Engineer: The target is a bacterial phage tail fibre protein N-terminal domain-containing protein.

Target sequence: MSKSIVTTIGIRKMLEARAGIAPLPCITGFAFGDGAVSDGIIRMPDPDEPYLRNELYRQKIDGFQIMSDTCIRYTCTLAKGTLKGIQINEMALYDADGDLVAIKSFMDKGKDEDIEMAFEIDDIFYKEGSVDG

Starting minibinder: DEEDEEDEDAPYRLRVRIRMRNDERDREYDLEINENNDDEYEALYREFLAGGASSPRIRVRDR

Backbone model:
């Protein structure tokens, strides 16, 4: 069972862009939350919700790097004072429209006021061959 | 018709890697988040918070 998903609106936007209906908005940043773990159990991301289960914070990416034909790495650094005292357990990529397009849930990762946390986040589509048109 | 798929082989994956840094210590931890290493992450995080006493068991990112 996958812990990472593309949201329904993310899928629609990709399909619409391929069809020439509208351009695909760029990834702008990351959303962070602490609502994905209940009683030690990770809840699967909900592909249809416009926010994380308990979304607390959004921050723009520092930048990105192309890692391969199927993977782009985004970086985002949470400063020492940001989200202090929070148990981060859900994250999402959001685009320039403010829509969540991909979500991951995971076990709690504590953020302390004395700690800078840099996230390197790989946006990965399947690694096997694709069908050429 | 249901297919058996492993999470590692899913058609989409958001892979998260965390680097932690504290100005009082010139030390970084670099660990990919997955369901198999939560205990390792927690141990490293707690040792990191304990004020930077060196531990031979702390694994740091290779440079």
């Amino acid at each position: 069972m996958s812990k990472s998903i593309v949201t329904t609106i993310g899928i629609r936007k990709m399909l619409e862009a391929r069809a020439g209906i509208a351009p695909l908005p760029c990834i702008t940043g990351f959303a962070f939350g602490d609502g994905a773990v209940s009683d030690g159990i990770i809840r699967m991301p909900d592909p249809d919700e416009p926010y994380l289960r308990n979304e607390l914070y959004r921050q723009k990416i520092d930048g990105f790097q192309i890692m391969s034909d199927t993977c782009i790495r985004y970086t985002c650094t949470l400063a020492k004072g940001t989200l202090k005292g929070i148990q981060i357990n859900e994250m999402a990529l959001y685009d320039a429209d403010g829509d969540l397009v991909a979500i991951k849930s995971f076990m709690d990762k504590g953020k302390d006021e004395d700690i800078e946390m840099a996230f390197e986040i790989d946006d990965i589509f399947y690694k096997e061959g694709s069908v050429d048109g | 018709d249901e297919e058996d798929e492993e999470d590692e082989d899913a058609p989409y994956r958001l892979r998260v890697r965390i680097r932690m840094r504290n100005d009082e210590r010139d030390r970084e931890y670099d660990l990919e988040i997955n369901e198999n290493n939560d205990d390792e992450y927690e141990a490293l995080y707690r040792e990191f918070l304990a004020g930077g006493a060196s531990s031979p068991r702390i694994r740091v990112r290779d440079r």

Analyst: All structures and binding effects here are model predictions, so experiments might show something different.

Engineer: What's the verdict on N22P+D23E?

Analyst: Unfavourable, with weaker predicted binding, so the starting design remains our template. Binder Asp23 forms a salt bridge with target Lys80, while Asn22 has no steady partner. The mutant can't be placed reliably. Proline may disrupt the binder's first strand, but the two changes aren't separated.

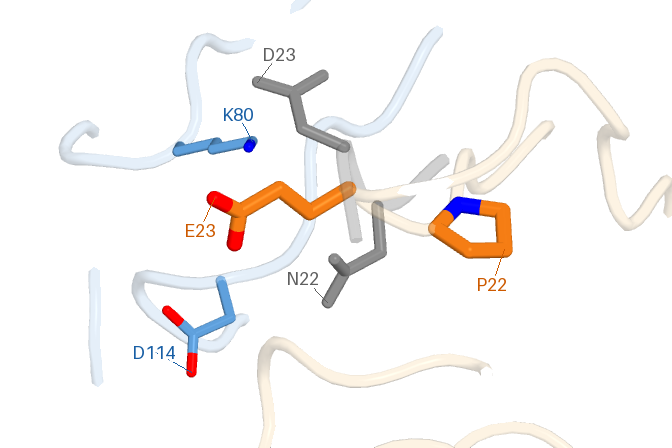
N22P+D23E near target Lys80 and Asp114, with old side chains gray, new ones orange and target residues blue. The close-ups each come from a single predicted structure, whose polar contacts are dashed; the description keeps to bonds found in a majority of the models.

Engineer: Does the binder attach better after N22K?

Analyst: Yes, far better in the prediction, and this becomes the template. The new lysine only grazes target Asp114 and Ile115, though its charge may suit that acidic neighbourhood. Elsewhere, binder Val16 meets target Met91 and binder Glu35 pairs with target Lys104, while binder Arg19 loses its bridge to target Glu120. The local contacts hardly explain so large a gain.

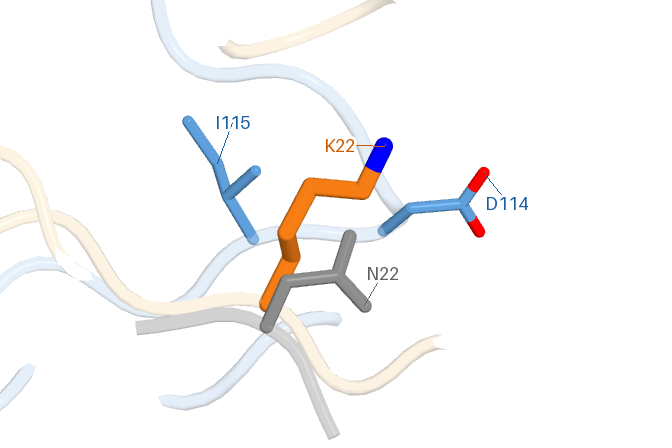
N22K beside target Asp114 and Ile115.

Engineer: If the template acquires R21A, which way would binding move?

Analyst: Downward, the model predicts. Alanine keeps the backbone hydrogen bond to target Glu116 but can't make arginine's salt bridge to it, which may account for the loss.

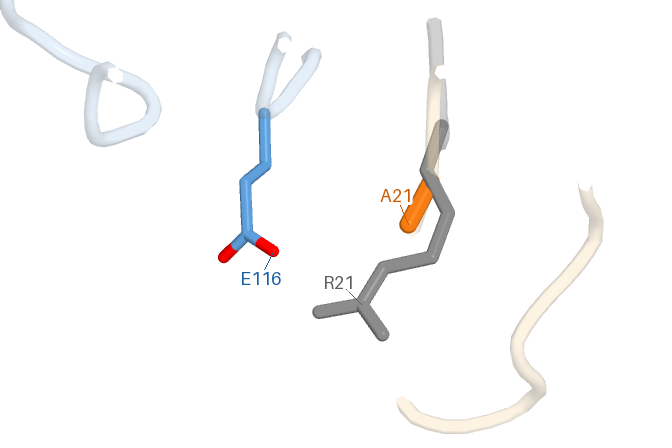
R21A beside target Glu116.

Engineer: What's the verdict on M20W+D23P?

Analyst: Neutral. Predicted binding is about unchanged, so the template stays. Tryptophan keeps methionine's packing against target Ile115 and Met117, reaches Lys109 and hydrogen-bonds to the Gly110 backbone. Proline trades the bridge to target Lys80 for contact with Glu116, and binder Glu24 takes over that bridge. Gains and losses may cancel.

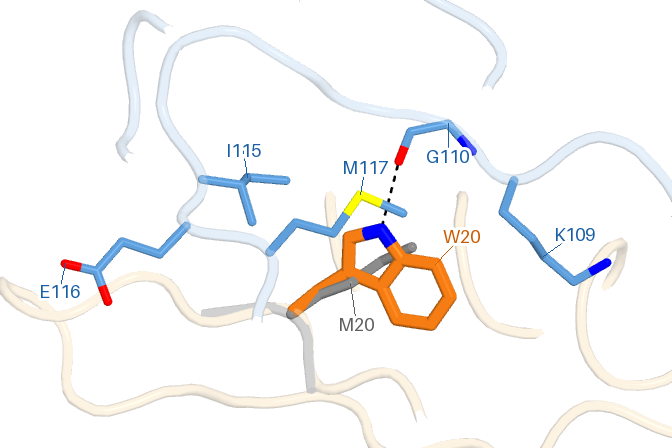
M20W among target Lys109, Gly110, Ile115, Glu116 and Met117.

Engineer: Does A10V+R21K make it attach better?

Analyst: No, it's predicted to attach far less well. Binder position 10 just brushes target Tyr126 either way. Lys21 keeps the backbone bond to target Glu116 but loses the salt bridge, suggesting that positive charge alone can't replace arginine. The valine may share the blame.

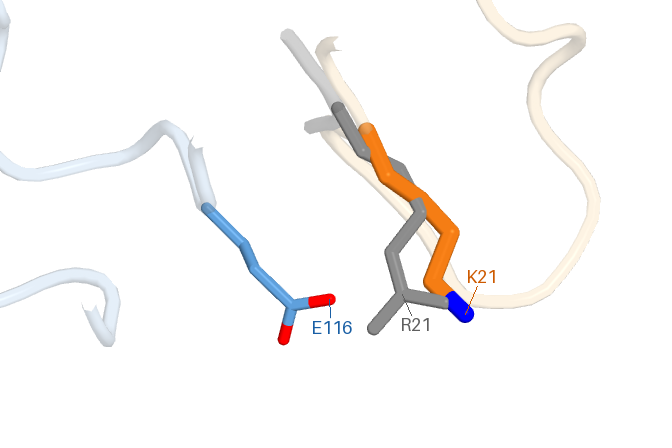
R21K beside target Glu116.

Engineer: Where would binding go with N37Y+L49F?

Analyst: Sharply downward, by prediction. Binder position 37 shifts from target Met107 to Lys109. In the binder's helix, Phe49 loses leucine's contact with target Asp112, and neighbouring Phe48 lets go of target Ile115. The helix may sit less snugly, though neither change is isolated.

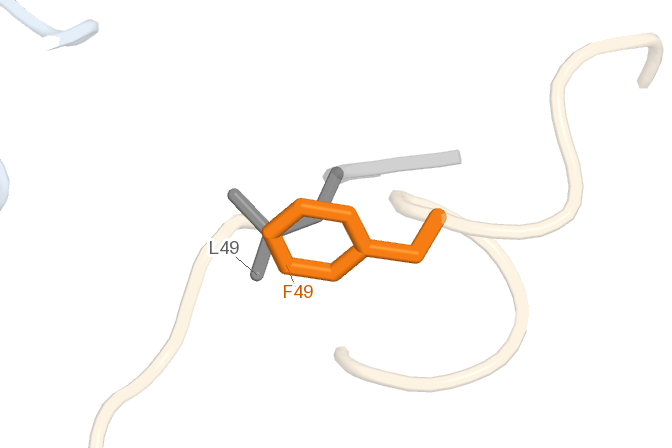
L49F, with the old binder laid onto the new pose and no target residue close enough to draw.

Engineer: How does D23E+N36K fare?

Analyst: Unfavourably, with weaker computed binding. Glu23 keeps aspartate's charge but not its bridge to target Lys80, and Lys36 loses a faint contact with target Lys109. Binder Glu35 also parts from target Lys104. Any of these losses could contribute.

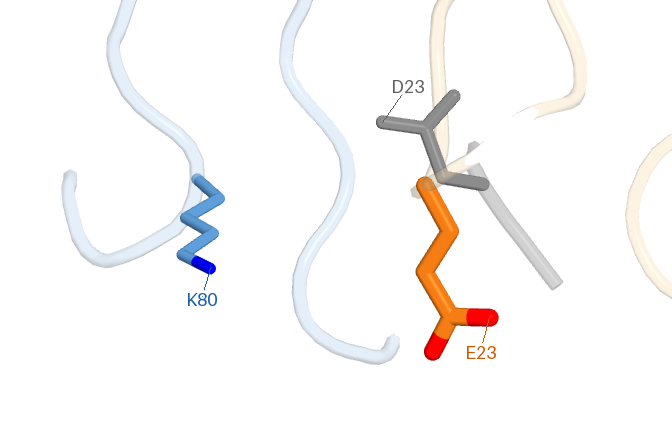
D23E near target Lys80.

Engineer: Is attachment better after A10D+Y41F?

Analyst: No, it's modelled as far weaker. Binder position 10 still only skims target Tyr126. Phe41 rests against target Lys109 as tyrosine does, but has no hydroxyl to hydrogen-bond to the target's Gly110 backbone. That is a plausible cost, although the aspartate may matter too.

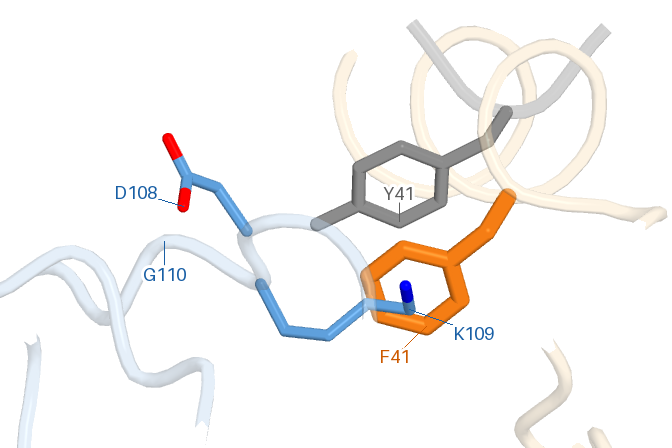
Y41F beside target Asp108, Lys109 and Gly110.

Engineer: Suppose the template takes R21E. Which way does binding move?

Analyst: Steeply downward in the prediction, with no trustworthy placement of the binder. An acid replaces the arginine that pairs with target Glu116, so charge repulsion is a reasonable inference.

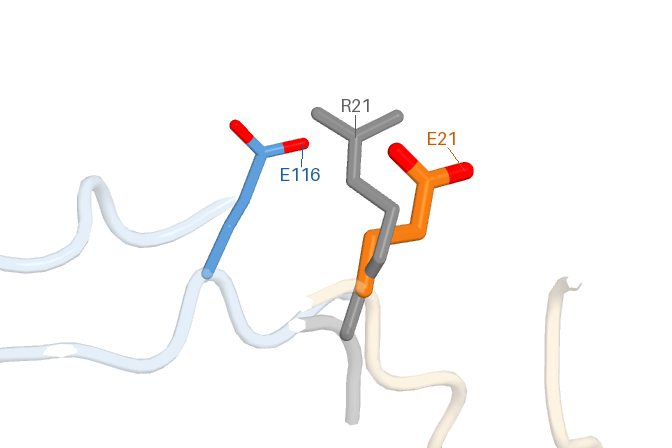
R21E near target Glu116.

Engineer: What's the verdict on E8G?

Analyst: Neutral. Expected binding is about the same, and the template stays. Neither residue makes steady target contact from this binder loop, so there seems little to lose.

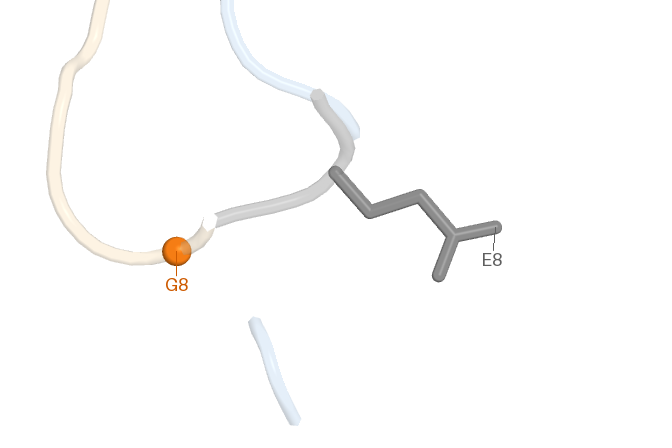
E8G, with the old binder overlaid on the new pose and no target residue near enough to show.

Engineer: Does it attach better with R21P?

Analyst: No, far less well, according to the model. Both the salt bridge and the backbone bond to target Glu116 vanish, and the binder sits differently. Proline lacks an amide hydrogen and fits strands poorly, which may be why it costs more than alanine.

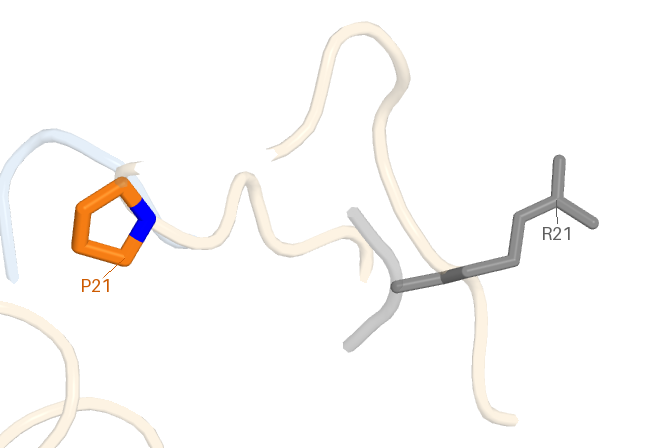
R21P, with the old binder laid onto the new pose and no target residue within drawing range.

Engineer: Which direction would V16L+D23Q take binding?

Analyst: Upward, the model predicts, and this mutant becomes the template. Binder Val16 touches target Met91 and Ile121, whereas leucine reaches target Lys104, Phe106, Phe119 and Ile121. Gln23 gives up the bridge to target Lys80, so that bridge looks dispensable. Better filling of a largely hydrophobic patch is plausible, though leucine's share isn't isolated.

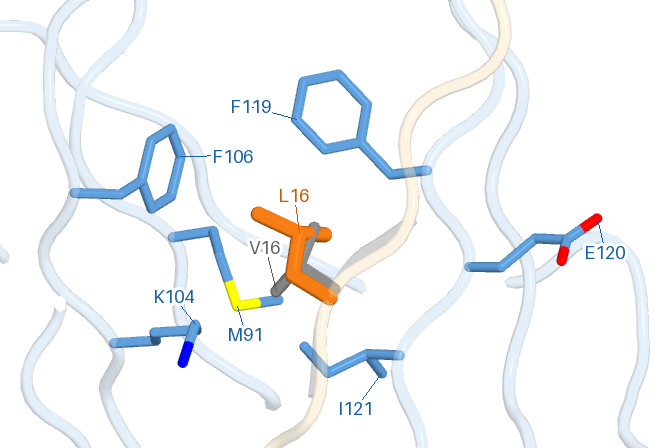
V16L among target Met91, Lys104, Phe106, Phe119, Glu120 and Ile121.

Engineer: And the verdict on A10E+Y41F?

Analyst: Unfavourable, with weaker predicted binding. Binder position 10 remains at the fringe of target Tyr126, and Phe41 again loses the bond to target Gly110. The repetition points toward the hydroxyl, but both mutants also put an acid at position 10.

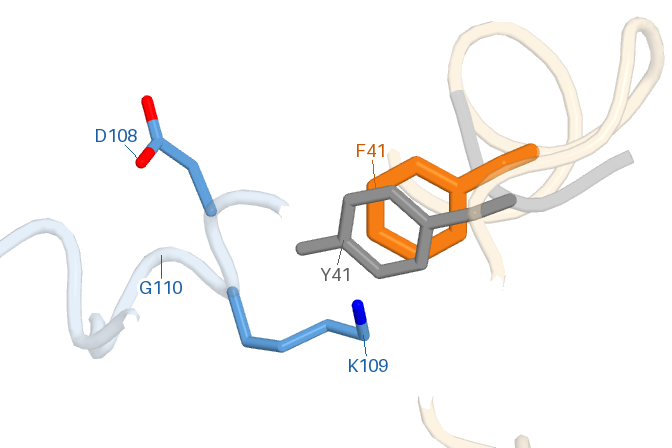
Y41F near target Asp108, Lys109 and Gly110.

Engineer: Does L16Y help it attach?

Analyst: No, it's expected to attach less well. Tyrosine keeps target Lys104 and Phe106 and gains Met91, but loses Phe119 and Ile121. Nearby, binder Leu14 loses its backbone bond to target Ser4 and its contact with Ile103. The larger, more polar ring probably fits this patch poorly.

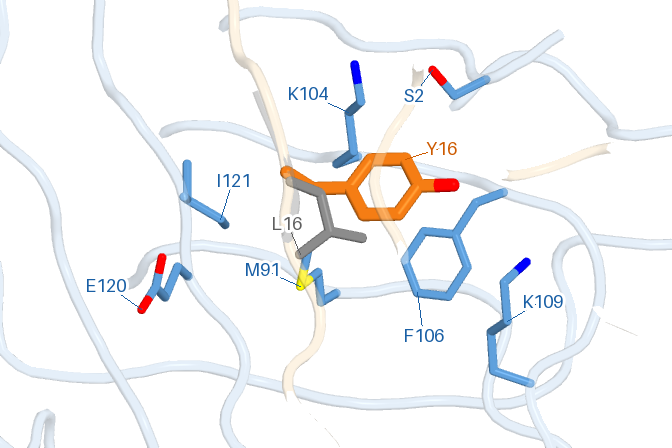
L16Y amid target residues including Met91, Lys104, Phe106 and Ile121.

Engineer: If the template acquires E8P+A43E, where does binding go?

Analyst: Upward in the prediction, making this the template. Pro8 only brushes target Tyr126, as the glutamate does, and binder position 43 has no steady contact either way. Binder Glu6 gains a hydrogen bond to target Ser4 and binder Arg13 settles against target Ile124, while other polar contacts disappear. Proline might stiffen the loop, but direct contacts don't explain the gain.

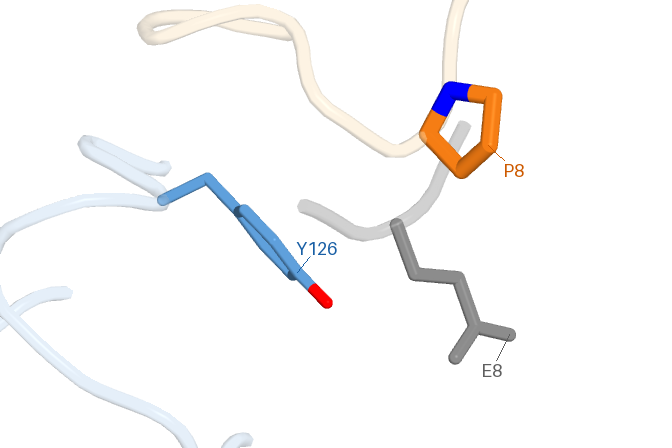
E8P near target Tyr126.

Engineer: What's the verdict on Y12F?

Analyst: Unfavourable, with weaker modelled binding. Phenylalanine still lies against target Ile5, Val6, Ala102 and Phe125, but loses the hydrogen bond to Asp123 and the packing against Asp123 and Ile124. Only the hydroxyl is removed, so it appears to help anchor the ring.

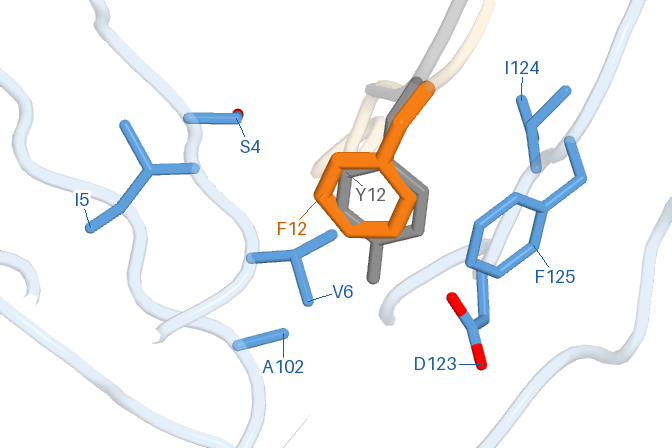
Y12F among target Ser4, Ile5, Val6, Ala102, Asp123, Ile124 and Phe125.

Engineer: Which design comes out best?

Analyst: The one carrying E8P+V16L+N22K+D23Q+A43E, predicted to bind far better than the start, with a confidently modelled interface.

Final sequence: DEEDEEDPDAPYRLRLRIRMRKQERDREYDLEINENNDDEYEELYREFLAGGASSPRIRVRDR

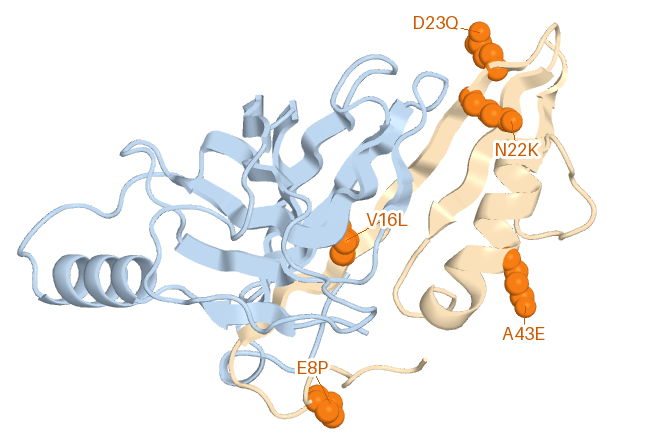
The final complex, with the target pale blue, the binder pale orange and side chains that differ from the start as orange spheres.

Engineer: So what does this target want from a binder?

Analyst: The predictions favour backbone pairing, with binder positions 11 to 21 running along the target from Tyr126 back to Glu116. They favour tyrosine at 12 for target Asp123, and aliphatic side chains at 14, 16 and 18 around target Phe119 and Ile121, with leucine preferred to tyrosine at 16. Binder arginines 15, 17 and 19 pair with target Asp122 and Glu120. Lysine is favoured at 22 and arginine at 21, although the latter's salt bridge is absent from the final model.

From the binder's helix, Tyr41 and Tyr45 hydrogen-bond to target Gly110, while Phe48 and Leu49 cover target Ile115. The predictions argue against replacing binder Arg21, especially with an acid or proline, and against removing Tyr12's hydroxyl. Phenylalanine at 41 or 49 also looks unfavourable, though that evidence comes only from paired changes.